User: How does a nanobody grip a surface where charged aspartates, which need polar partners, lie beside hydrophobic side chains? My target is a DUF596 domain-containing protein from Burkholderiaceae.

Target: MLSDYRYKFIVSYVDGMALDAVWLYIQDDAGDYFERKSLFLWVLRGLLDERVIVAGKHGRQFSEKVDEIANMFESAFPESESGLDDGIWFFSEACPAGIGWIGQDGNVYWT

Starting nanobody: QVQLVESGGGLVQPGGSLRLSCAASGFTFSSHLMTWVRQAPGKGPEWIATISRKGSTLYDDSTKGRFTISRDNAKNTLYLQMTSLKPEDTALYYCAKTRGIAGRGFGRAIDYRGPGTQVTVSS

Here is the predicted structure of the unmutated complex.
Amino acid sequence: MLSDYRYKFIVSYVDGMALDAVWLYIQDDAGDYFERKSLFLWVLRGLLDERVIVAGKHGRQFSEKVDEIANMFESAFPESESGLDDGIWFFSEACPAGIGWIGQDGNVYWT
Amino acid sequence: QVQLVESGGGLVQPGGSLRLSCAASGFTFSSHLMTWVRQAPGKGPEWIATISRKGSTLYDDSTKGRFTISRDNAKNTLYLQMTSLKPEDTALYYCAKTRGIAGRGFGRAIDYRGPGTQVTVSS
């Protein structure tokens, strides 16, 4: 989906930010809304697989597998770009999870 | 060119209220998500509240229930109604056009900001 260089660049740029930032910073890397959704999910899987982030909601860190978390997002993702409400959707009850960044100290810093 | 100009700050006692305004020009205000940010001496920028084009709002936990963000697209103006003010709310408050919401590194997401208006909460 992205080159290794582009992926690492995006990850460093959004480090510490919520998922809406991941969505915003990939907008130029794919075409239509569906392609950008697919790219977002690919990045999300990468961050989870590499243990750069953890997912959670309502104070609970998810123990579910990466594929399960990604499927939750695929199913809940708005059918159109307007449904993302300028990124507010990522903080809403309709969004399956928020994220926390795993620091070098091993602590999780929730967004 | 983009301009954001805040007003309404001042000195208030704990428990007091203030209404901040931000006048926007040089861009299509109604087409953008807008954000209030504060910065206390010796600290980095702190996200306070965000409002989308549609009027949906998000708040930082420390100010949730006490602060209300709103916008008037006809007047190109962003508002922050602050109540139950505490000494910990003392900071420079500024509005911003941002590309992100909350989290560490939030400062990287600020496209434009105003010079800010000082809020001081003290006896």

Reply: It has to combine hydrogen bonding with nonpolar packing. All structures and binding outcomes here are computed, not measured. Numbering runs sequentially along each chain, without an antibody scheme. Each mutant is compared with the parent sequence, the best nanobody so far.

User: In CDR3, Ala109 grazes target Met17 and Tyr25. How does Ala109→Phe look for binding?

Reply: Unremarkable, with predicted binding about unchanged, so it is not kept. The ring lies against target Met17, Ala21, Leu24 and Tyr25, to no evident benefit.

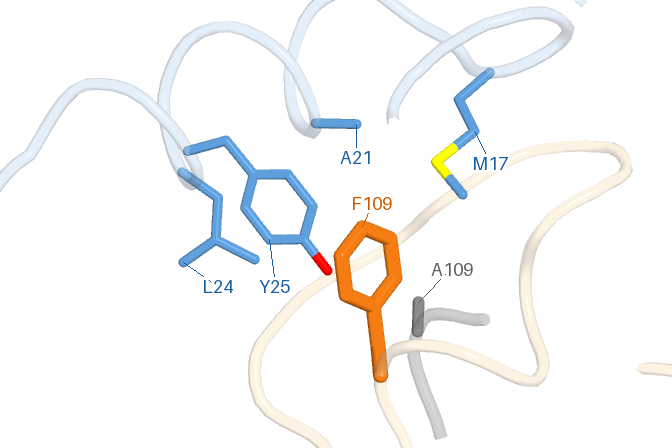
Ala109→Phe near target Met17, Ala21, Leu24 and Tyr25, with the old side chain gray, the new orange and the target blue. Here and below, any dashes link polar atoms that lie close in one sampled model; only those that persist from model to model count as bonds in the text.

User: Arg99 rests on target Tyr25, while Arg104 contacts target Tyr109 and bonds backbone to backbone with Gly16. What happens with Arg99→Val and Arg104→Gln?

Reply: Predicted binding decreases sharply. The nanobody docks differently, with Gln104 against target Trp110. Either change could be responsible.

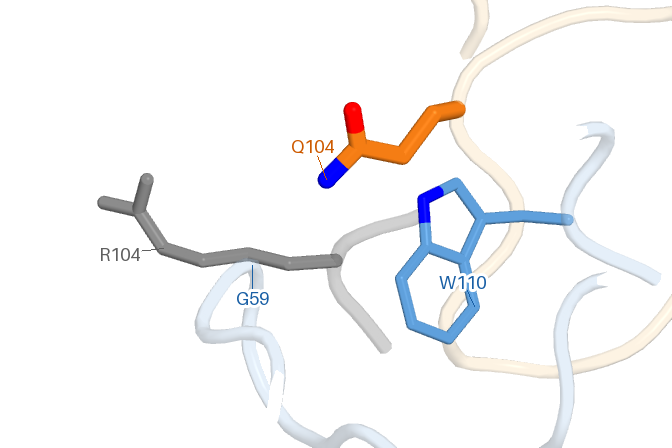
Arg104→Gln near target Gly59 and Trp110, with the parent overlaid on the new pose.

User: CDR3's Ile101 hydrogen-bonds through its backbone to target Asp20 and contacts Gly87, Ile88 and Phe91. Gly100 skims target Asp20 and Leu24. Should I expect Gly100→Ala, Ile101→Leu and Ala109→Gly to boost binding?

Reply: No, expect a decline. Leu101 touches only target Asp20, without the hydrogen bond, suggesting that the changes together unseat the loop.

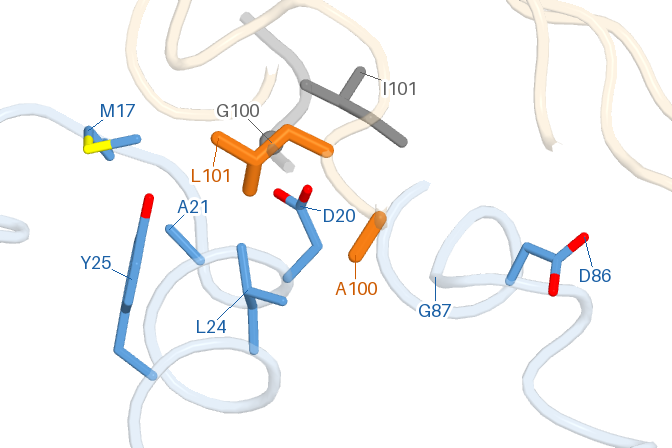
Ile101→Leu and Gly100→Ala near target Asp20, Ala21 and Gly87.

User: CDR1's Leu33 leans on target Asp86. What would Leu33→Ser, Arg99→Met and Ile101→Leu do to binding?

Reply: Probably weaken it greatly. Ser33 still meets target Asp86, and Met99 reaches target Leu24. Leu101 keeps the hydrophobic contacts this time but again lacks the bond to target Asp20, which may contribute.

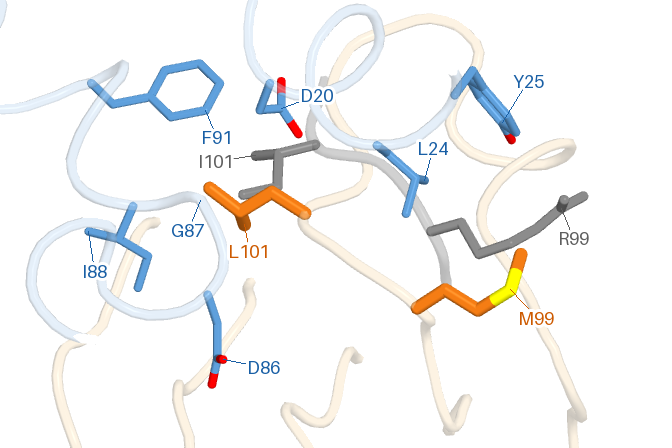
Ile101→Leu and Arg99→Met near target Asp20, Leu24, Ile88 and Phe91.

User: With Gly100→Ala alone, would the complex be more or less stable?

Reply: About equally stable in the prediction, so the parent sequence stays. The added methyl fits against target Ala21 and seems merely tolerated.

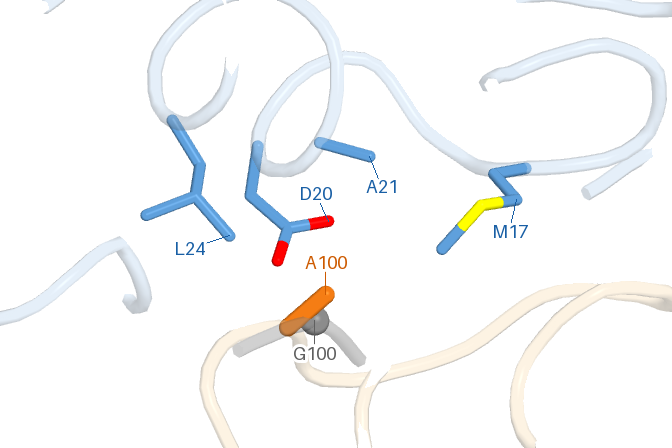
Gly100→Ala near target Asp20, Ala21 and Leu24.

User: In CDR2, Ser52 hydrogen-bonds to target Asp85, and Lys54 to the backbone of target Ser82. CDR3's Arg108 bonds to the target backbone at Tyr13 and Asp15. How do Ser52→Tyr, Lys54→Asn and Arg108→Val look?

Reply: Very poor; predicted binding deteriorates steeply. No reliable pose emerges, plausibly because three hydrogen-bonding side chains are replaced at once.

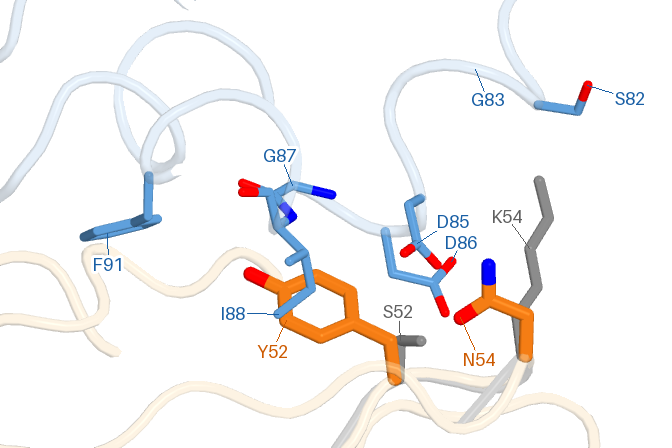
Ser52→Tyr and Lys54→Asn overlaid on the parent's pose, near target Ser82, Asp85 and Asp86.

User: What happens if I introduce only Arg108→Asn?

Reply: Predicted binding decreases. Asn108 makes no lasting contact, probably being too short to reach the backbone oxygens that accept arginine's hydrogen bonds.

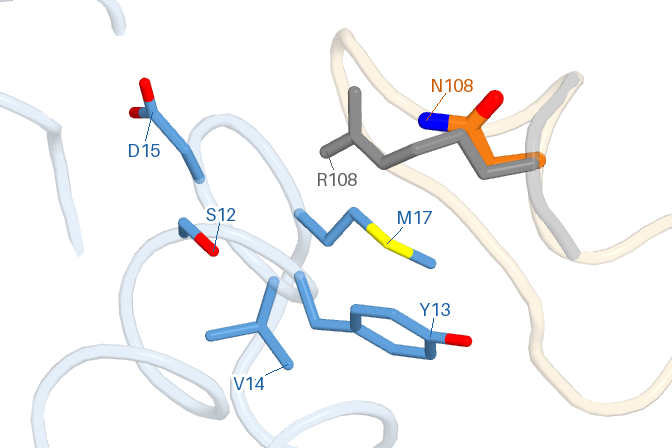
Arg108→Asn near target Tyr13, Asp15 and Met17.

User: In CDR2, Ser56 hydrogen-bonds to target Asp85, and Leu58 covers target Ile88 and Phe91. CDR3's Gly105 brushes target Met17. Should Ser56→Arg, Leu58→Ile and Gly105→Asp boost binding?

Reply: No, expect a steep decline, with no dependable pose. Arginine may be too bulky beside target Asp85 despite its complementary charge, though this mutant cannot separate the three changes.

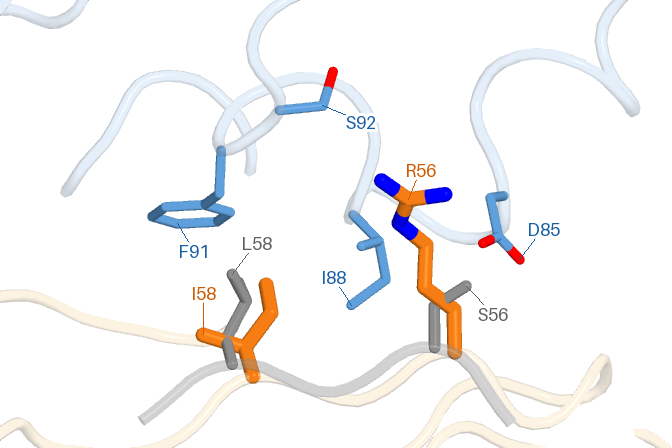
Ser56→Arg and Leu58→Ile near target Asp85, Ile88 and Phe91.

User: What would you expect Gly100→Asp to do to binding, if anything?

Reply: Probably weaken it greatly. The pose changes and Asp100 finds no steady partner. Since alanine is tolerated, repulsion from target Asp20 or the cost of burying a charge is a plausible cause.

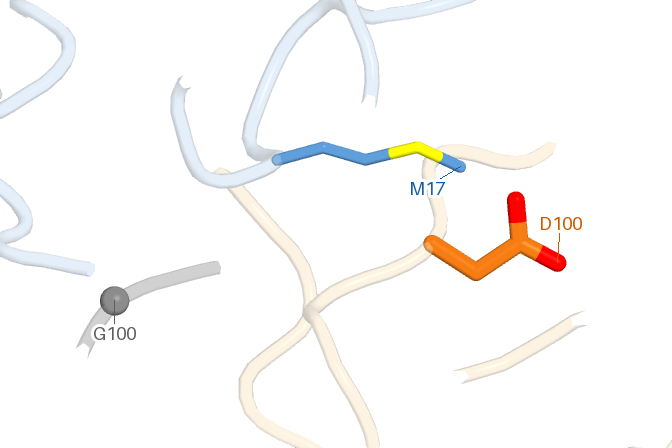
Gly100→Asp near target Met17, with the parent overlaid on the new pose.

User: Ser52 sits against target Asp85 and Asp86. Would Ser52→Phe make the complex more or less stable?

Reply: Much less stable, by prediction, and without a trustworthy pose. Phenylalanine cannot supply serine's hydrogen bond, and a ring probably crowds this spot, as tyrosine may too.

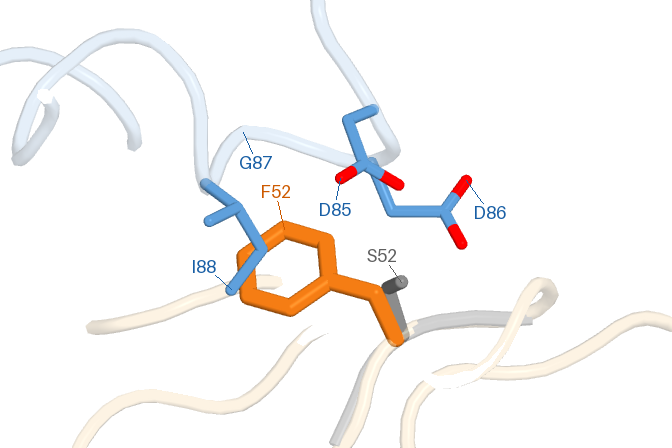
Ser52→Phe overlaid on the parent's pose, near target Asp85 and Asp86.

User: Back in CDR3, how do Arg99→Ile, Gly100→His and Arg108→Phe look?

Reply: Poor; modelled binding deteriorates. In a shifted pose, Ile99 meets target Leu24 and His100 meets target Met17, Ala21 and Leu24, but Phe108 has no steady partner. The new packing apparently fails to repay the lost hydrogen bonds.

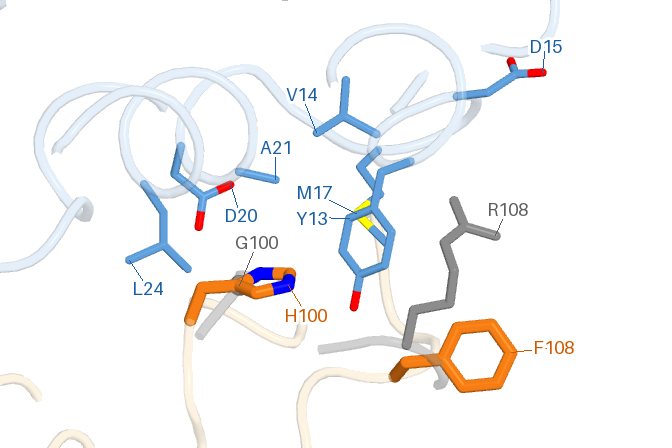
Arg108→Phe and Gly100→His near target Tyr13, Asp15, Met17 and Ala21.

User: CDR3's Thr98 and Ile110 have no lasting target contact. I'm planning Thr98→Asp, Gly100→Ala and Ile110→Gly. What happens?

Reply: Predicted binding increases, and this mutant becomes the parent sequence. Ala100 meets target Ala21, Asp98 grazes target Leu24, and Gly110 stays out of contact. Ala100 alone is neutral, so the gain probably needs at least one other change, but the contacts don't explain it.

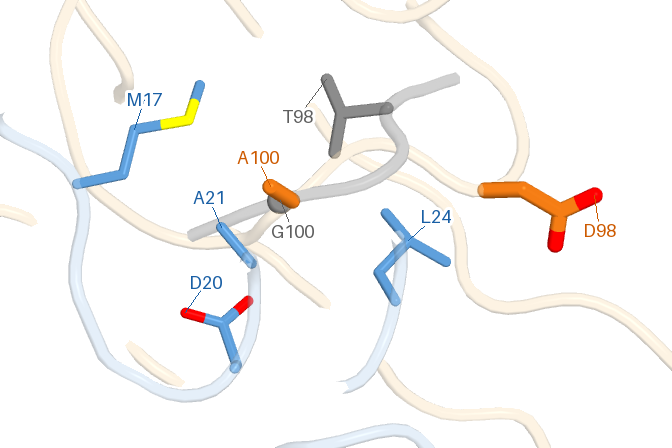
Gly100→Ala and Thr98→Asp near target Asp20, Ala21 and Leu24.

User: Should I expect a boost from Ser56→Arg and Leu58→Pro, at the positions facing target Asp85, Ile88 and Phe91?

Reply: No, expect a large decline, with no reliable pose. Arginine may crowd the site, and proline may distort the nanobody's backbone.

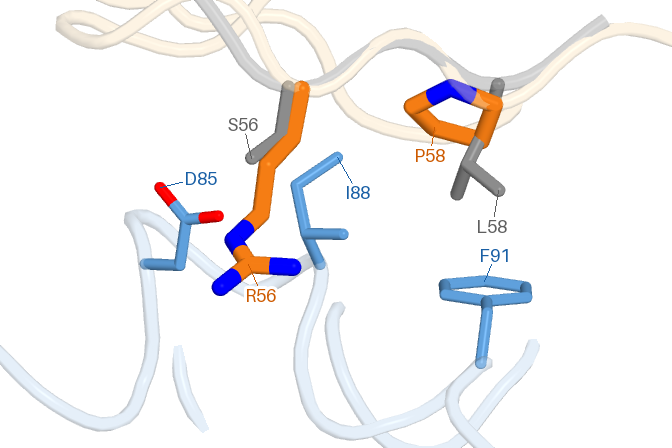
Ser56→Arg and Leu58→Pro overlaid on the parent's pose, near target Asp85, Ile88 and Phe91.

User: Arg99 now only brushes target Leu24. What would Arg99→Ala do to binding?

Reply: Probably strengthen it, so it joins the parent sequence. Ala99 touches just as lightly, but Arg104 regains its backbone bond to target Gly16 and its contact with target Tyr109. Removing a long, underused side chain may let the loop settle.

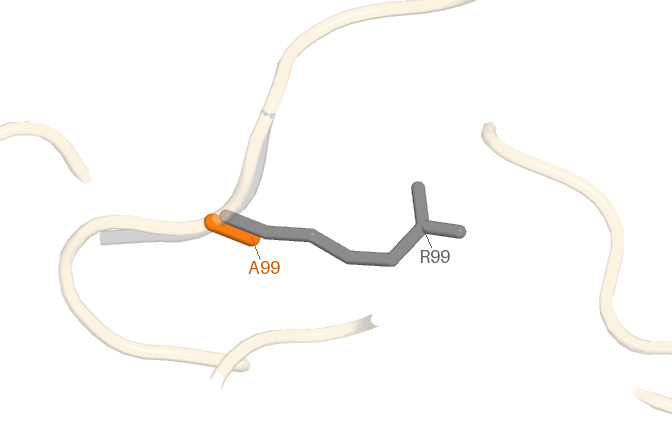
Arg99→Ala, with no target residue close enough to draw.

User: CDR3's Gly103 skims target Gly16 and Met17, and Ala109 now lacks a steady contact. Would Gly103→Pro with Ala109→Phe make the complex more or less stable?

Reply: More stable, as modelled, and both are carried forward. Pro103 rests on target Phe91 and Arg108 gains target Met17, although Arg104 loses those regained contacts. Phe109 has no steady partner. Proline may stiffen the loop while adding packing, but its effect is not isolated.

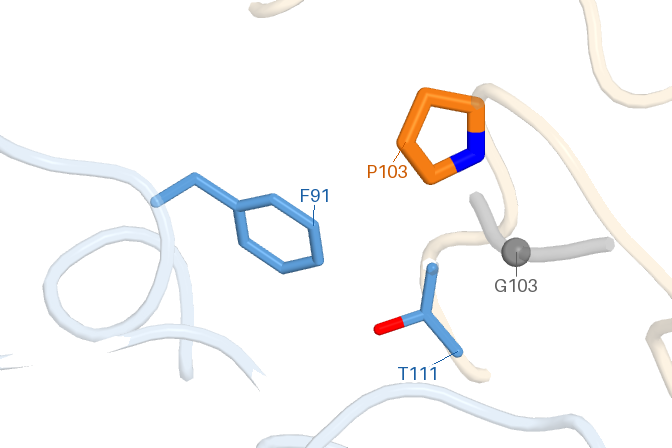
Gly103→Pro near target Phe91 and Thr111, with the earlier nanobody overlaid on the new pose.

User: CDR2's Thr57 grazes target Ile88, and Arg104 now lies on target Thr111. How do Thr57→Trp and Arg104→Leu look?

Reply: Poor; predicted binding deteriorates. Trp57 still only grazes target Ile88, and Leu104 merely brushes target Gly16, so a contact seems to be lost without compensation.

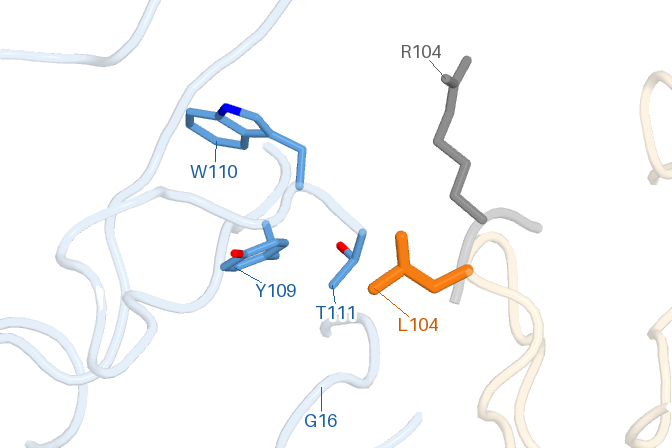
Arg104→Leu near target Gly16, Tyr109, Trp110 and Thr111.

User: Leu33, Lys54 and Ile101 still engage target Asp86, Ser82 and Asp20, respectively. What happens with Leu33→His, Lys54→Tyr and Ile101→Tyr?

Reply: Predicted binding decreases sharply. The pose shifts: His33 skims target Asp20, Tyr54 meets target Asp86, and Tyr101 loses steady contact. The three rings probably cannot all fit the earlier arrangement.

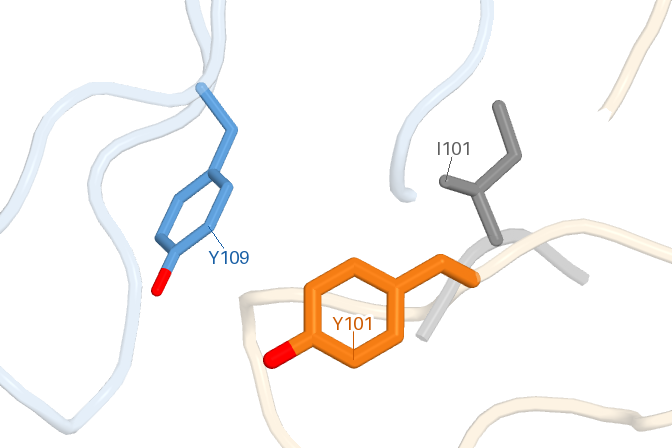
Ile101→Tyr near target Tyr109, with the parent overlaid on the new pose.

User: Which design is best overall?

Reply: The one carrying Thr98→Asp, Arg99→Ala, Gly100→Ala, Gly103→Pro, Ala109→Phe and Ile110→Gly, all in CDR3. It is predicted to bind far better than the start, with a confidently modelled interface.

Final nanobody: QVQLVESGGGLVQPGGSLRLSCAASGFTFSSHLMTWVRQAPGKGPEWIATISRKGSTLYDDSTKGRFTISRDNAKNTLYLQMTSLKPEDTALYYCAKDAAIAPRGFGRFGDYRGPGTQVTVSS

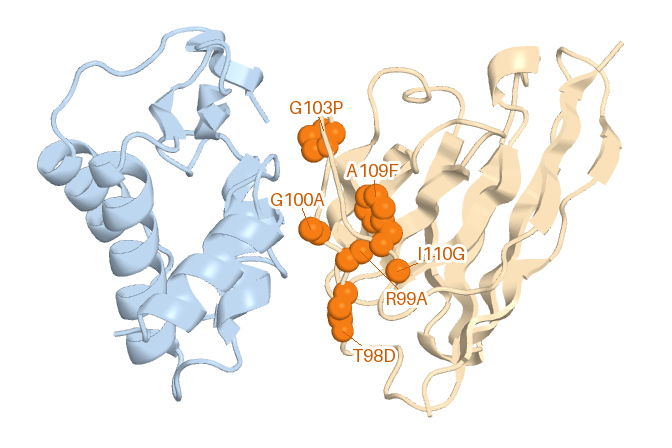
The final complex, with the target pale blue, the nanobody pale orange and the changed side chains as orange spheres.

User: What does this target want from a binder?

Reply: The predictions favor small hydrogen-bonding side chains, Ser52 and Ser56, at target Asp85. Nearby, Arg53 forms a salt bridge with target Asp86, Leu33 rests on that same aspartate, and Lys54 bonds to the backbone of target Ser82. Nonpolar Leu58 and Ile101 cover target Ile88 and Phe91, with Pro103 joining on the latter, while Ile101's backbone bonds to target Asp20. Position 108 suits a long donor such as arginine, which reaches the backbone of target Tyr13.

They also favor alanine at binder position 99 and accept it at 100. They disfavor a ring at 52, aspartate at 100 and asparagine at 108. Replacing Ser56, Leu58, Ile101 or Arg104 looks risky too, though that evidence comes only from combined changes.